Scientist: A lysine on one of the target's strands meets both backbone and side chains of the starting binder. The target is a Txe/YoeB family addiction module toxin from Lacticaseibacillus, and the design is a 72-residue minibinder.

The target sequence is MDSIYEVLVSKSVQRAIQRESQAVVRKKKERILRLLAEDPFYLPPRYEKLSEDTNLYSRRVNVQHRVVYKVDKQRQQVVVIGVRSHYER

The binder starts as MISLEEFEKLSDEEKKEYMKEFIREEKKKGGMSANEITMKFFKIYPGISFEDAKMFLEVIDYVWENEELEEQ

Predicted structure:
């Protein structure tokens, strides 16, 4: 039951999570990071594979935000790329 | 901007320097957080290796910690 993936998060992303003024959003971001450490492919909630060839994945934080990450199954590591707002494109 | 193929031919030291210059240029433009700059880099190079992705995260933390953003 313990985590089997090492989740690598930049200090910049960690700082962005901690500065999130909405506690509900902050807690959801933190929960997603814990879930990624347990199994980046575990359900629920659903994840979105952003490209077949790049091992990029996305999970919703809320209507406006997603957590984007890469997975290396061989090393059992996840690299969190960042949080994306749907409207910032 | 160089292609992914050209980037992959770079040594680790050359990759780090390229990443630093990319981050510095985007930071000077203003309007983007470190998170947004990271996302932009990976949009340009979605096929980048897992190791190079890890390298980028280390590089952007270095630049951000040693080159603070101006107050907005």

Colleague: That lysine is the target's Lys70, and the binder faces its site with helices 3 and 4 and the loop between them. Every structure and binding effect here is computed, not measured.

Scientist: The first step is Lys27→Arg in binder helix 2, where the lysine has no lasting target contact. Would it be a gain or a loss?

Colleague: Neither, by the predictions, so the parent sequence, our best so far, stays. Arginine keeps the charge and also makes no stable contact.

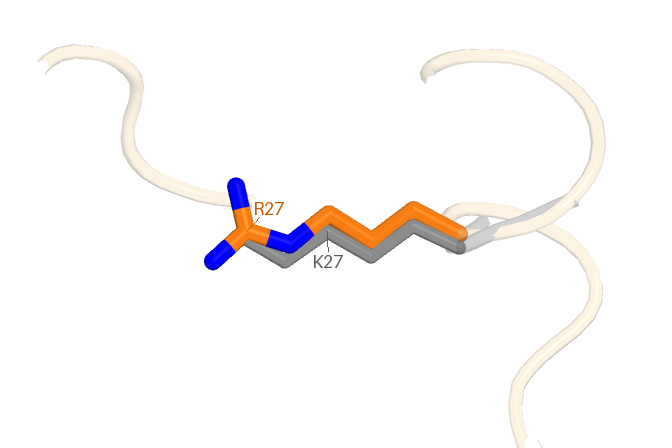
Lys27→Arg, with no target residue near enough to draw; close-ups show old side chains in gray, new ones in orange and target residues in blue. Only one of the repeated predictions is pictured each time, with dashes for its possible hydrogen bonds; the discussion ignores those that don't recur across predictions.

Scientist: Next come Ala34→Tyr, Lys43→Arg, Pro46→Ala and Phe50→Ile. Ala34 grazes the target's Ser12, Lys43 has no regular partner, and Pro46 brushes Thr54, Leu56 and Lys70. Phe50, in helix 4, lies across target Lys70, Val71, Asp72, Gln77, Val78 and Val79. True or false: predicted binding falls below the parent's.

Colleague: True, far below, and no reliable complex emerges. Isoleucine probably covers less of the strands than the flat ring, and tyrosine may crowd position 34, but the effects cannot be separated.

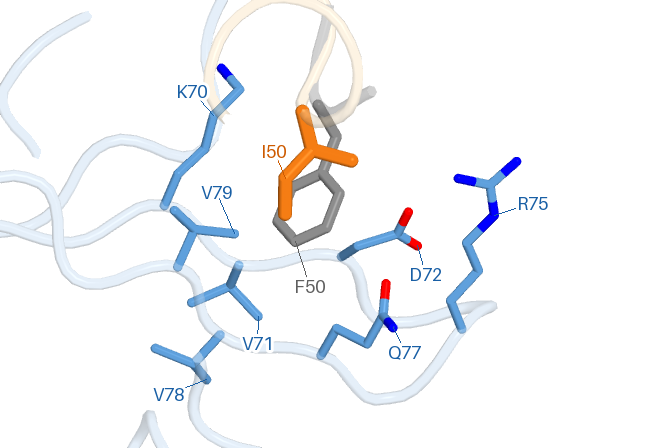
Phe50→Ile beside target Lys70, Asp72 and Val79.

Scientist: Now Glu36→Arg, Phe50→Asp, Asp61→Ala and Glu65→Asp. Glu36 sits against the target's like-charged Glu88, Phe50 covers the strands, Asp61 hydrogen-bonds to target Lys11 and Ser12, and Glu65 pairs with Arg15. Briefly, what is the expected effect?

Colleague: Binding is expected to diminish greatly, with no trustworthy placement. Aspartate would put a charge beside the target's valines and Asp72, while alanine cannot make Asp61's side-chain hydrogen bonds. Either could outweigh any relief of repulsion at 36.

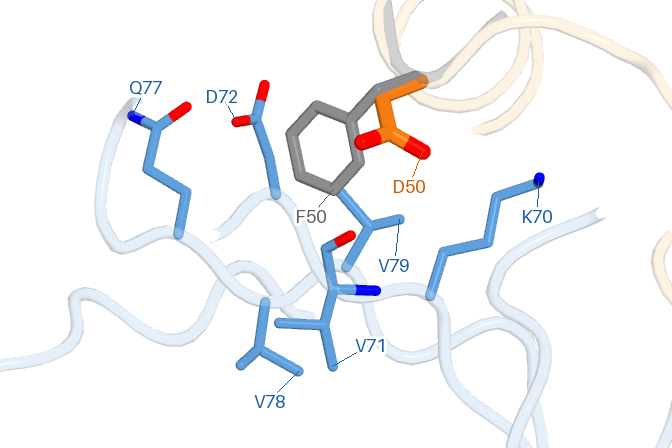
Phe50→Asp, laid onto the earlier design's pose, near target Lys70, Asp72 and Val79.

Scientist: Glu51, in helix 4, forms a salt bridge with the target's Arg75. Does Glu51→Asn reduce affinity?

Colleague: No, predicted affinity seems steady, and the parent stays. The shorter, neutral asparagine hardly reaches Arg75. The bridge apparently adds little, perhaps because water competes for both charges.

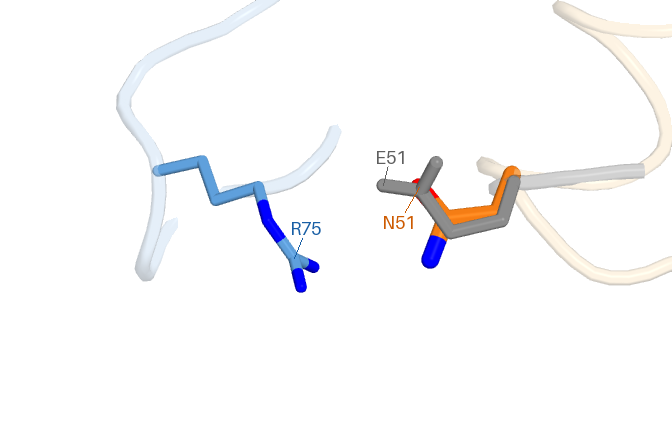
Glu51→Asn beside target Arg75.

Scientist: Take Asn35→Asp, Phe42→Leu, Ala53→Ile and Lys54→Ser. Asn35 hydrogen-bonds to the backbone of target Val83, Phe42 rests on Lys70 and Ile81, and Ala53 touches Lys70. Lys54 lies along the target's Leu8 and Val79 and hydrogen-bonds to Gln77. Gain or loss?

Colleague: A large predicted loss, leaving the binder's position uncertain. Aspartate lacks asparagine's hydrogen-bond donor, isoleucine may crowd Lys70, and serine lacks lysine's reach. Any of these might contribute.

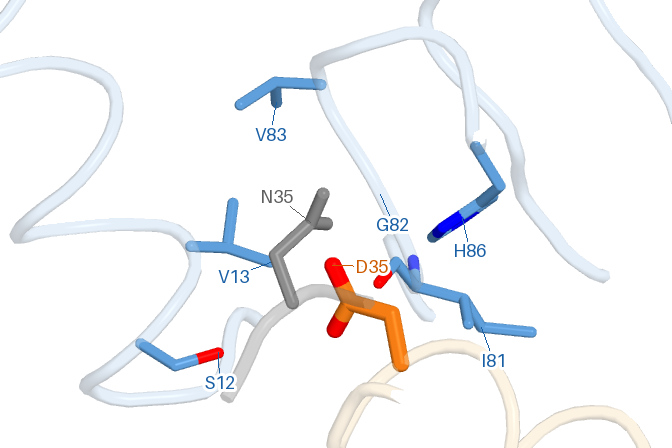
Asn35→Asp near target Ile81, Gly82 and Val83.

Scientist: Met39, in helix 3, nestles against the target's Val68, Ile81, Gly82 and Arg84. True or false: with Met39→Leu, the binder no longer binds as well as the parent.

Colleague: False; it is predicted to bind better, and this becomes the parent sequence. Leucine keeps the same neighbours. Binder Ala34 and Asn35 settle against target Val13, while Asn35 loses its packing on Val83 and Phe42 eases off Lys70. A branched, less flexible side chain plausibly suits this largely nonpolar patch.

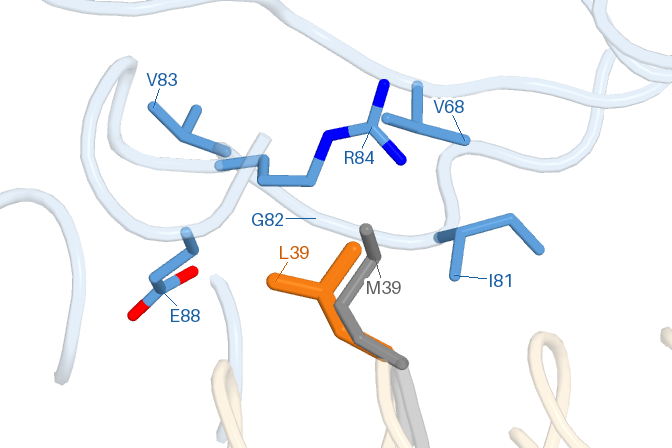
Met39→Leu among target Val68, Ile81, Gly82 and Arg84.

Scientist: Trp64, in helix 4, leans on the target's Ser12. What should we expect from Trp64→Met?

Colleague: No appreciable effect on predicted binding, so it is not kept. Methionine reaches Ser12 too, suggesting that this small polar residue has no need of a large ring.

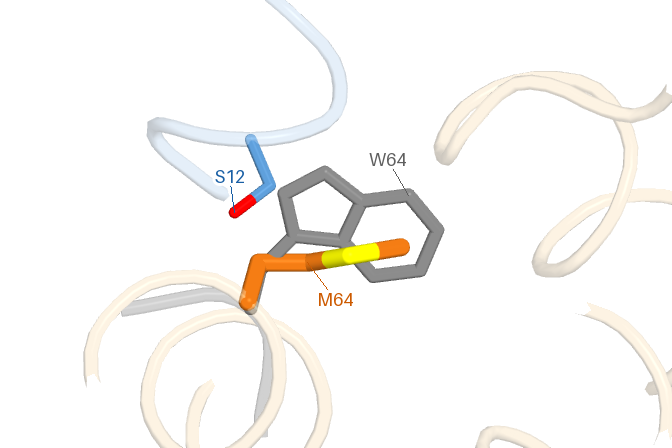
Trp64→Met beside target Ser12.

Scientist: Consider Asn35→Val, Phe50→Gln, Ile60→Ser and Glu65→Trp. Asn35 now touches target Val13 and Ile17 while bonding to Val83. Phe50 covers the strands, Ile60 skims Ser10 and Ser12, and Glu65 pairs with Arg15. Does affinity drop?

Colleague: Yes, predicted affinity drops steeply, and no convincing complex forms. Valine's side chain cannot hydrogen-bond, and glutamine replaces a broad nonpolar face with a polar tip. Both are plausible causes, neither isolated.

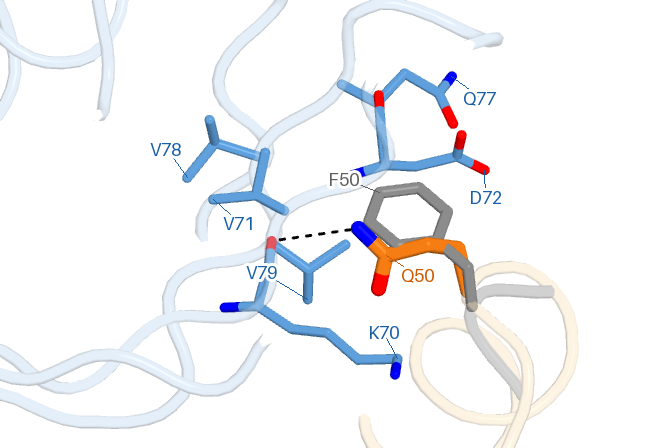
Phe50→Gln near target Lys70, Val71 and Val79.

Scientist: Then Arg24→Lys, Thr38→Ile, Pro46→Gly and Phe50→Leu. Arg24 has no settled contact, Thr38 meets target Val13 and Ile81, and Phe50 is on the strands. Pro46 touches target Thr54, and its backbone hydrogen-bonds to Lys70. Would these be a gain or a loss?

Colleague: A heavy loss in the predictions, with no dependable arrangement. Glycine may loosen the loop that holds Lys70, and leucine may fill the ring's place poorly.

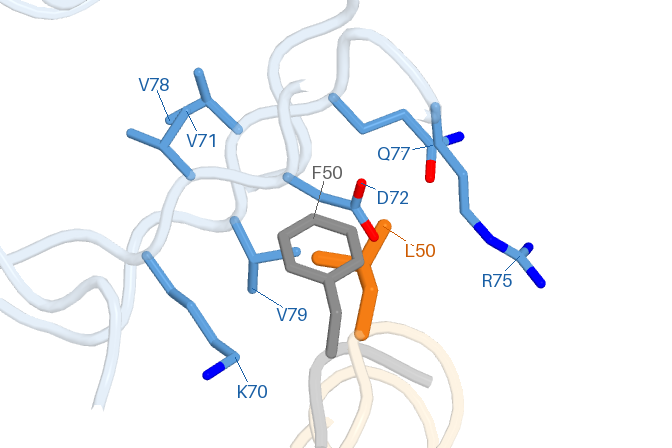
Phe50→Leu near target Lys70, Asp72 and Val79.

Scientist: This step combines Ala34→Gly, Leu39→Met, Phe42→Leu and Phe50→Ile. On the target, Ala34 touches Ser12 and Val13, Leu39 the patch around Val68, Phe42 Ile81, and Phe50 the strands. True or false: it binds less well than the parent.

Colleague: True, predicted binding is plainly weaker. Met39 and Leu42 keep their partners, and Gly34 only grazes Ser12. Ile50 retains target Lys70, Asp72 and Val79 but misses Val71, Gln77 and Val78. That smaller footprint and the return to methionine are likely contributors. Since a complex still forms, isoleucine at 50 need not abolish it.

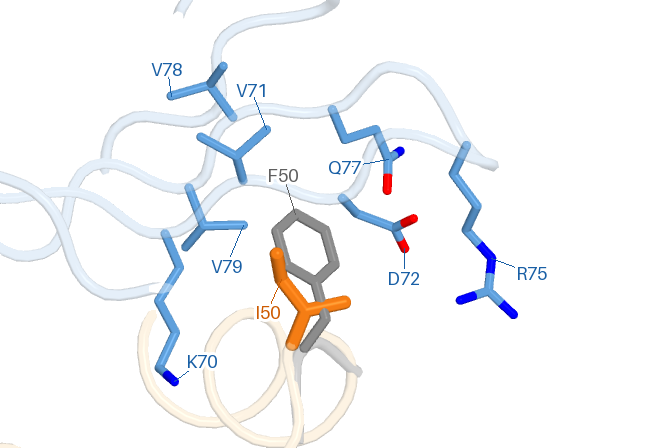
Phe50→Ile against target Lys70, Asp72 and Val79.

Scientist: Next are Asn35→Gln, Phe50→Leu, Glu51→Leu and Lys54→Asn. The old residues hold the target's Val83 backbone, its strands, Arg75, and the Leu8, Gln77 and Val79 cluster, respectively. In short, what is expected?

Colleague: Much weaker predicted binding, without a credible pose. Phe50 and Lys54 both cover target Val79, so shrinking them together may uncover that surface. Glutamine may also be too long for Asn35's hydrogen bond.

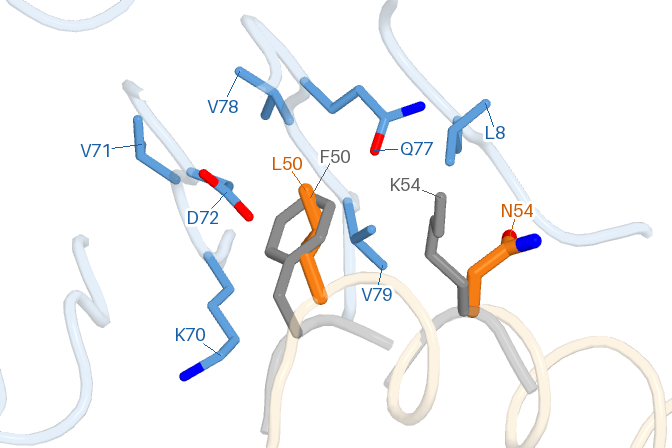
Phe50→Leu and Lys54→Asn near target Leu8, Lys70, Gln77 and Val79.

Scientist: Now Glu25→Lys, Ala34→Gly, Gly47→Ala and Glu68→Ser. Glu25 and Glu68 make no persistent contact, Ala34 rests on target Ser12 and Val13, and Gly47 brushes Thr54. Does this reduce affinity?

Colleague: No, predicted affinity increases, and all four enter the parent sequence. Gly34 just skims Ser12, Ala47 lightly meets Thr54 and Lys70, and Lys25 and Ser68 stay clear. Binder Asn35 shifts from target Val13 and Ile17 to Ala16, and Glu65 gains Lys11. Alanine may steady the loop. Gly34 and the Asn35 shift also occur in the weaker variant with Ile50, so neither guarantees a gain.

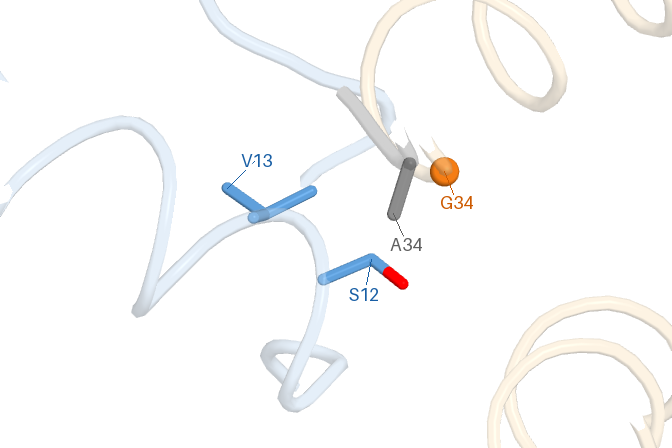
Ala34→Gly near target Ser12 and Val13.

Scientist: Phe42, in helix 3, rests on the target's Ile81. Would Phe42→Leu alone be a gain or a loss?

Colleague: Neither, as modelled, and the parent stands. Leucine still covers Ile81, so a nonpolar side chain seems enough. That makes it a less likely cause of the earlier losses that include it.

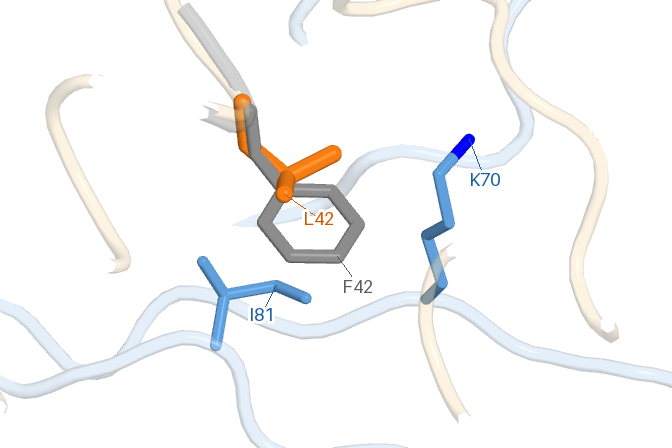
Phe42→Leu beside target Lys70 and Ile81.

Scientist: Take Lys27→Arg, Ser33→Thr, Ile48→Val and Trp64→Met. Lys27 has no fixed partner, Ser33 grazes target Arg19, Ile48's backbone hydrogen-bonds to Lys70, and Trp64 now only brushes Ser12 and Arg15. True or false: binding falls short of the parent's.

Colleague: False; predicted binding improves, and all four are carried forward. Val48 keeps the backbone bond, Met64 skims Ser12, and Arg27 and Thr33 have no steady partners. Binder Glu36 gains a salt bridge to target Arg89, and Ala47 settles onto Thr54. Those contacts may help, but no single substitution earns the credit. Arg27 and Met64 each look neutral alone in earlier parents.

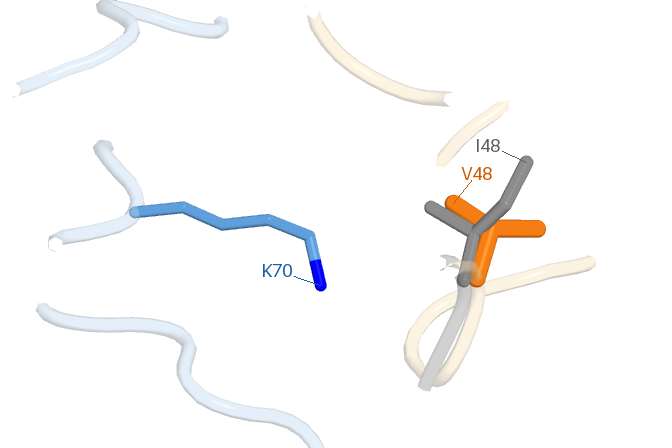
Ile48→Val beside target Lys70.

Scientist: Then Leu39→Phe, Pro46→Ala, Glu51→Leu and Leu57→Tyr. Leu39 fills the target's Val68 patch, Pro46 meets Thr54 and Lys70, and Glu51 pairs with Arg75. Leu57, in helix 4, lies on target Leu8, Val9, Ser10 and Val79. What is the expected effect?

Colleague: Binding is expected to weaken sharply, and the complex cannot be placed with confidence. Both leucines sit close against the target's surface, where aromatic rings may be too bulky. Losing proline could also relax the loop.

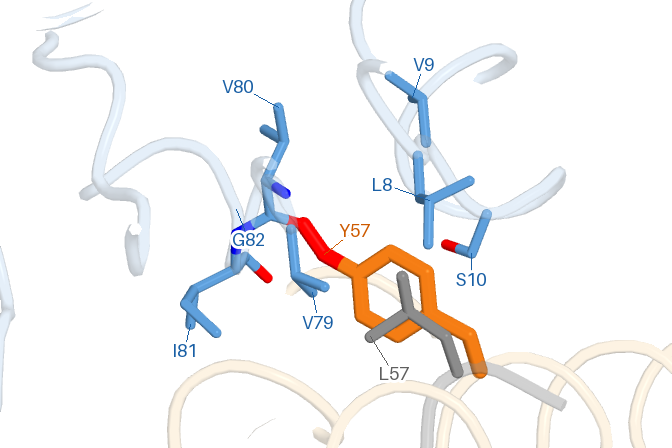
Leu57→Tyr near target Leu8, Val9, Ser10 and Val79.

Scientist: Consider Thr38→Ile, Val48→Lys, Phe50→Ile and Ala53→Arg. Thr38 touches target Ile81, while Val48, Phe50 and Ala53 all meet Lys70. Do they reduce affinity?

Colleague: Yes, predicted affinity falls a long way, with no reliable pose. The new lysine and arginine could repel target Lys70, just as isoleucine offers it less cover, though that is inference from a combined change.

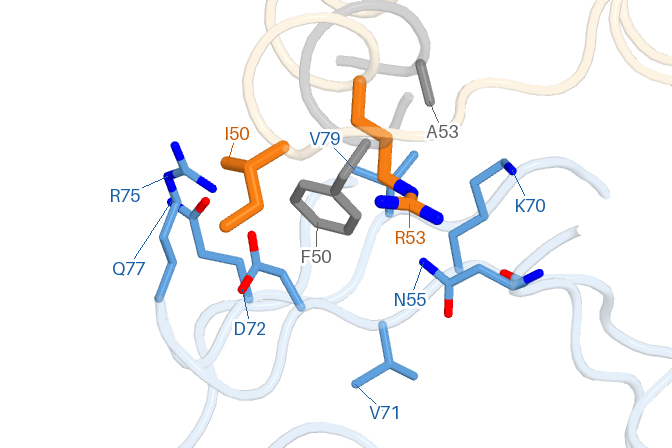
Phe50→Ile and Ala53→Arg, laid onto the earlier design's pose, near target Lys70, Asp72 and Val79.

Scientist: Glu65, in helix 4, currently leans on the target's Lys11. Would Glu65→Asn be a gain or a loss?

Colleague: Neither, by the predictions, so the parent remains. Asparagine hydrogen-bonds to target Arg15 instead, while binder Glu36 loses its bridge to Arg89. Neither that bridge nor a charge at 65 seems essential.

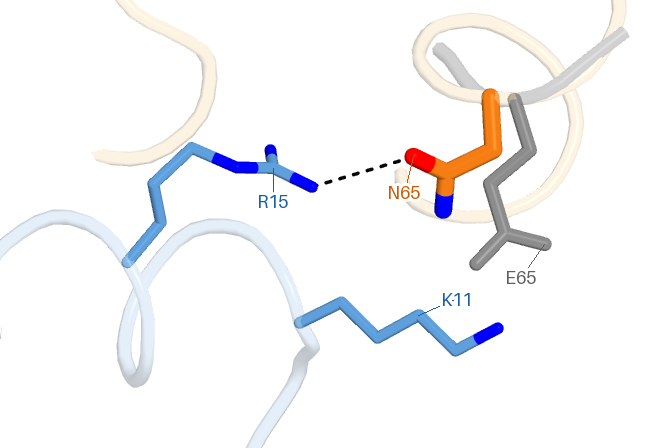
Glu65→Asn near target Lys11 and Arg15.

Scientist: Which design comes out best?

Colleague: The one carrying Glu25→Lys, Lys27→Arg, Ser33→Thr, Ala34→Gly, Met39→Leu, Gly47→Ala, Ile48→Val, Trp64→Met and Glu68→Ser. It is predicted to bind far better than the start, with a confidently modelled interface.

Its sequence is MISLEEFEKLSDEEKKEYMKEFIRKERKKGGMTGNEITLKFFKIYPAVSFEDAKMFLEVIDYVMENESLEEQ

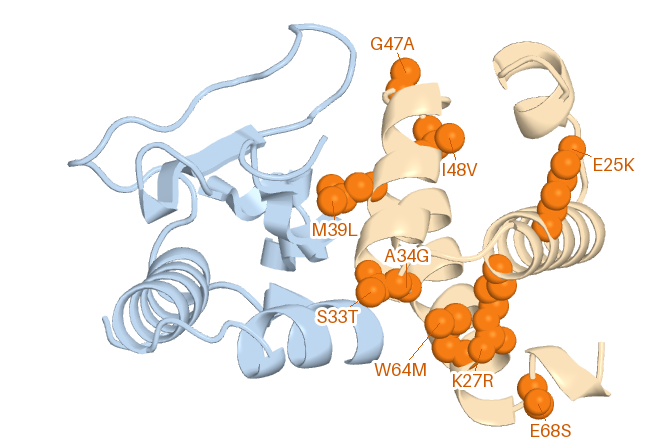
The whole final complex, with the target in pale blue, the binder in pale orange and side chains that differ from the start as orange spheres.

Scientist: So what does this target want from a binder?

Colleague: The predictions favor close nonpolar packing on its strands. Leucine at binder position 39, against target Val68 and Ile81, has the most direct support. Phe50 spreads across the strands around Lys70 and Val79, and every variant replacing it fares worse, though always alongside other changes. Leu57 and the long Lys54 extend that cover to target Leu8, while position 42 accepts phenylalanine or leucine.

The favored designs also keep Asn35 bonding to the target's Val83 backbone, Asp61 bonding to that of Lys11, and the loop backbone at 46 and 48 holding Lys70, with a small alanine at 53. Positions 51, 64 and 65 look tolerant. On the evidence of combined substitutions, the predictions argue against smaller or polar residues at 50, rings at 39 and 57, replacing Pro46, and positive charge crowded around target Lys70.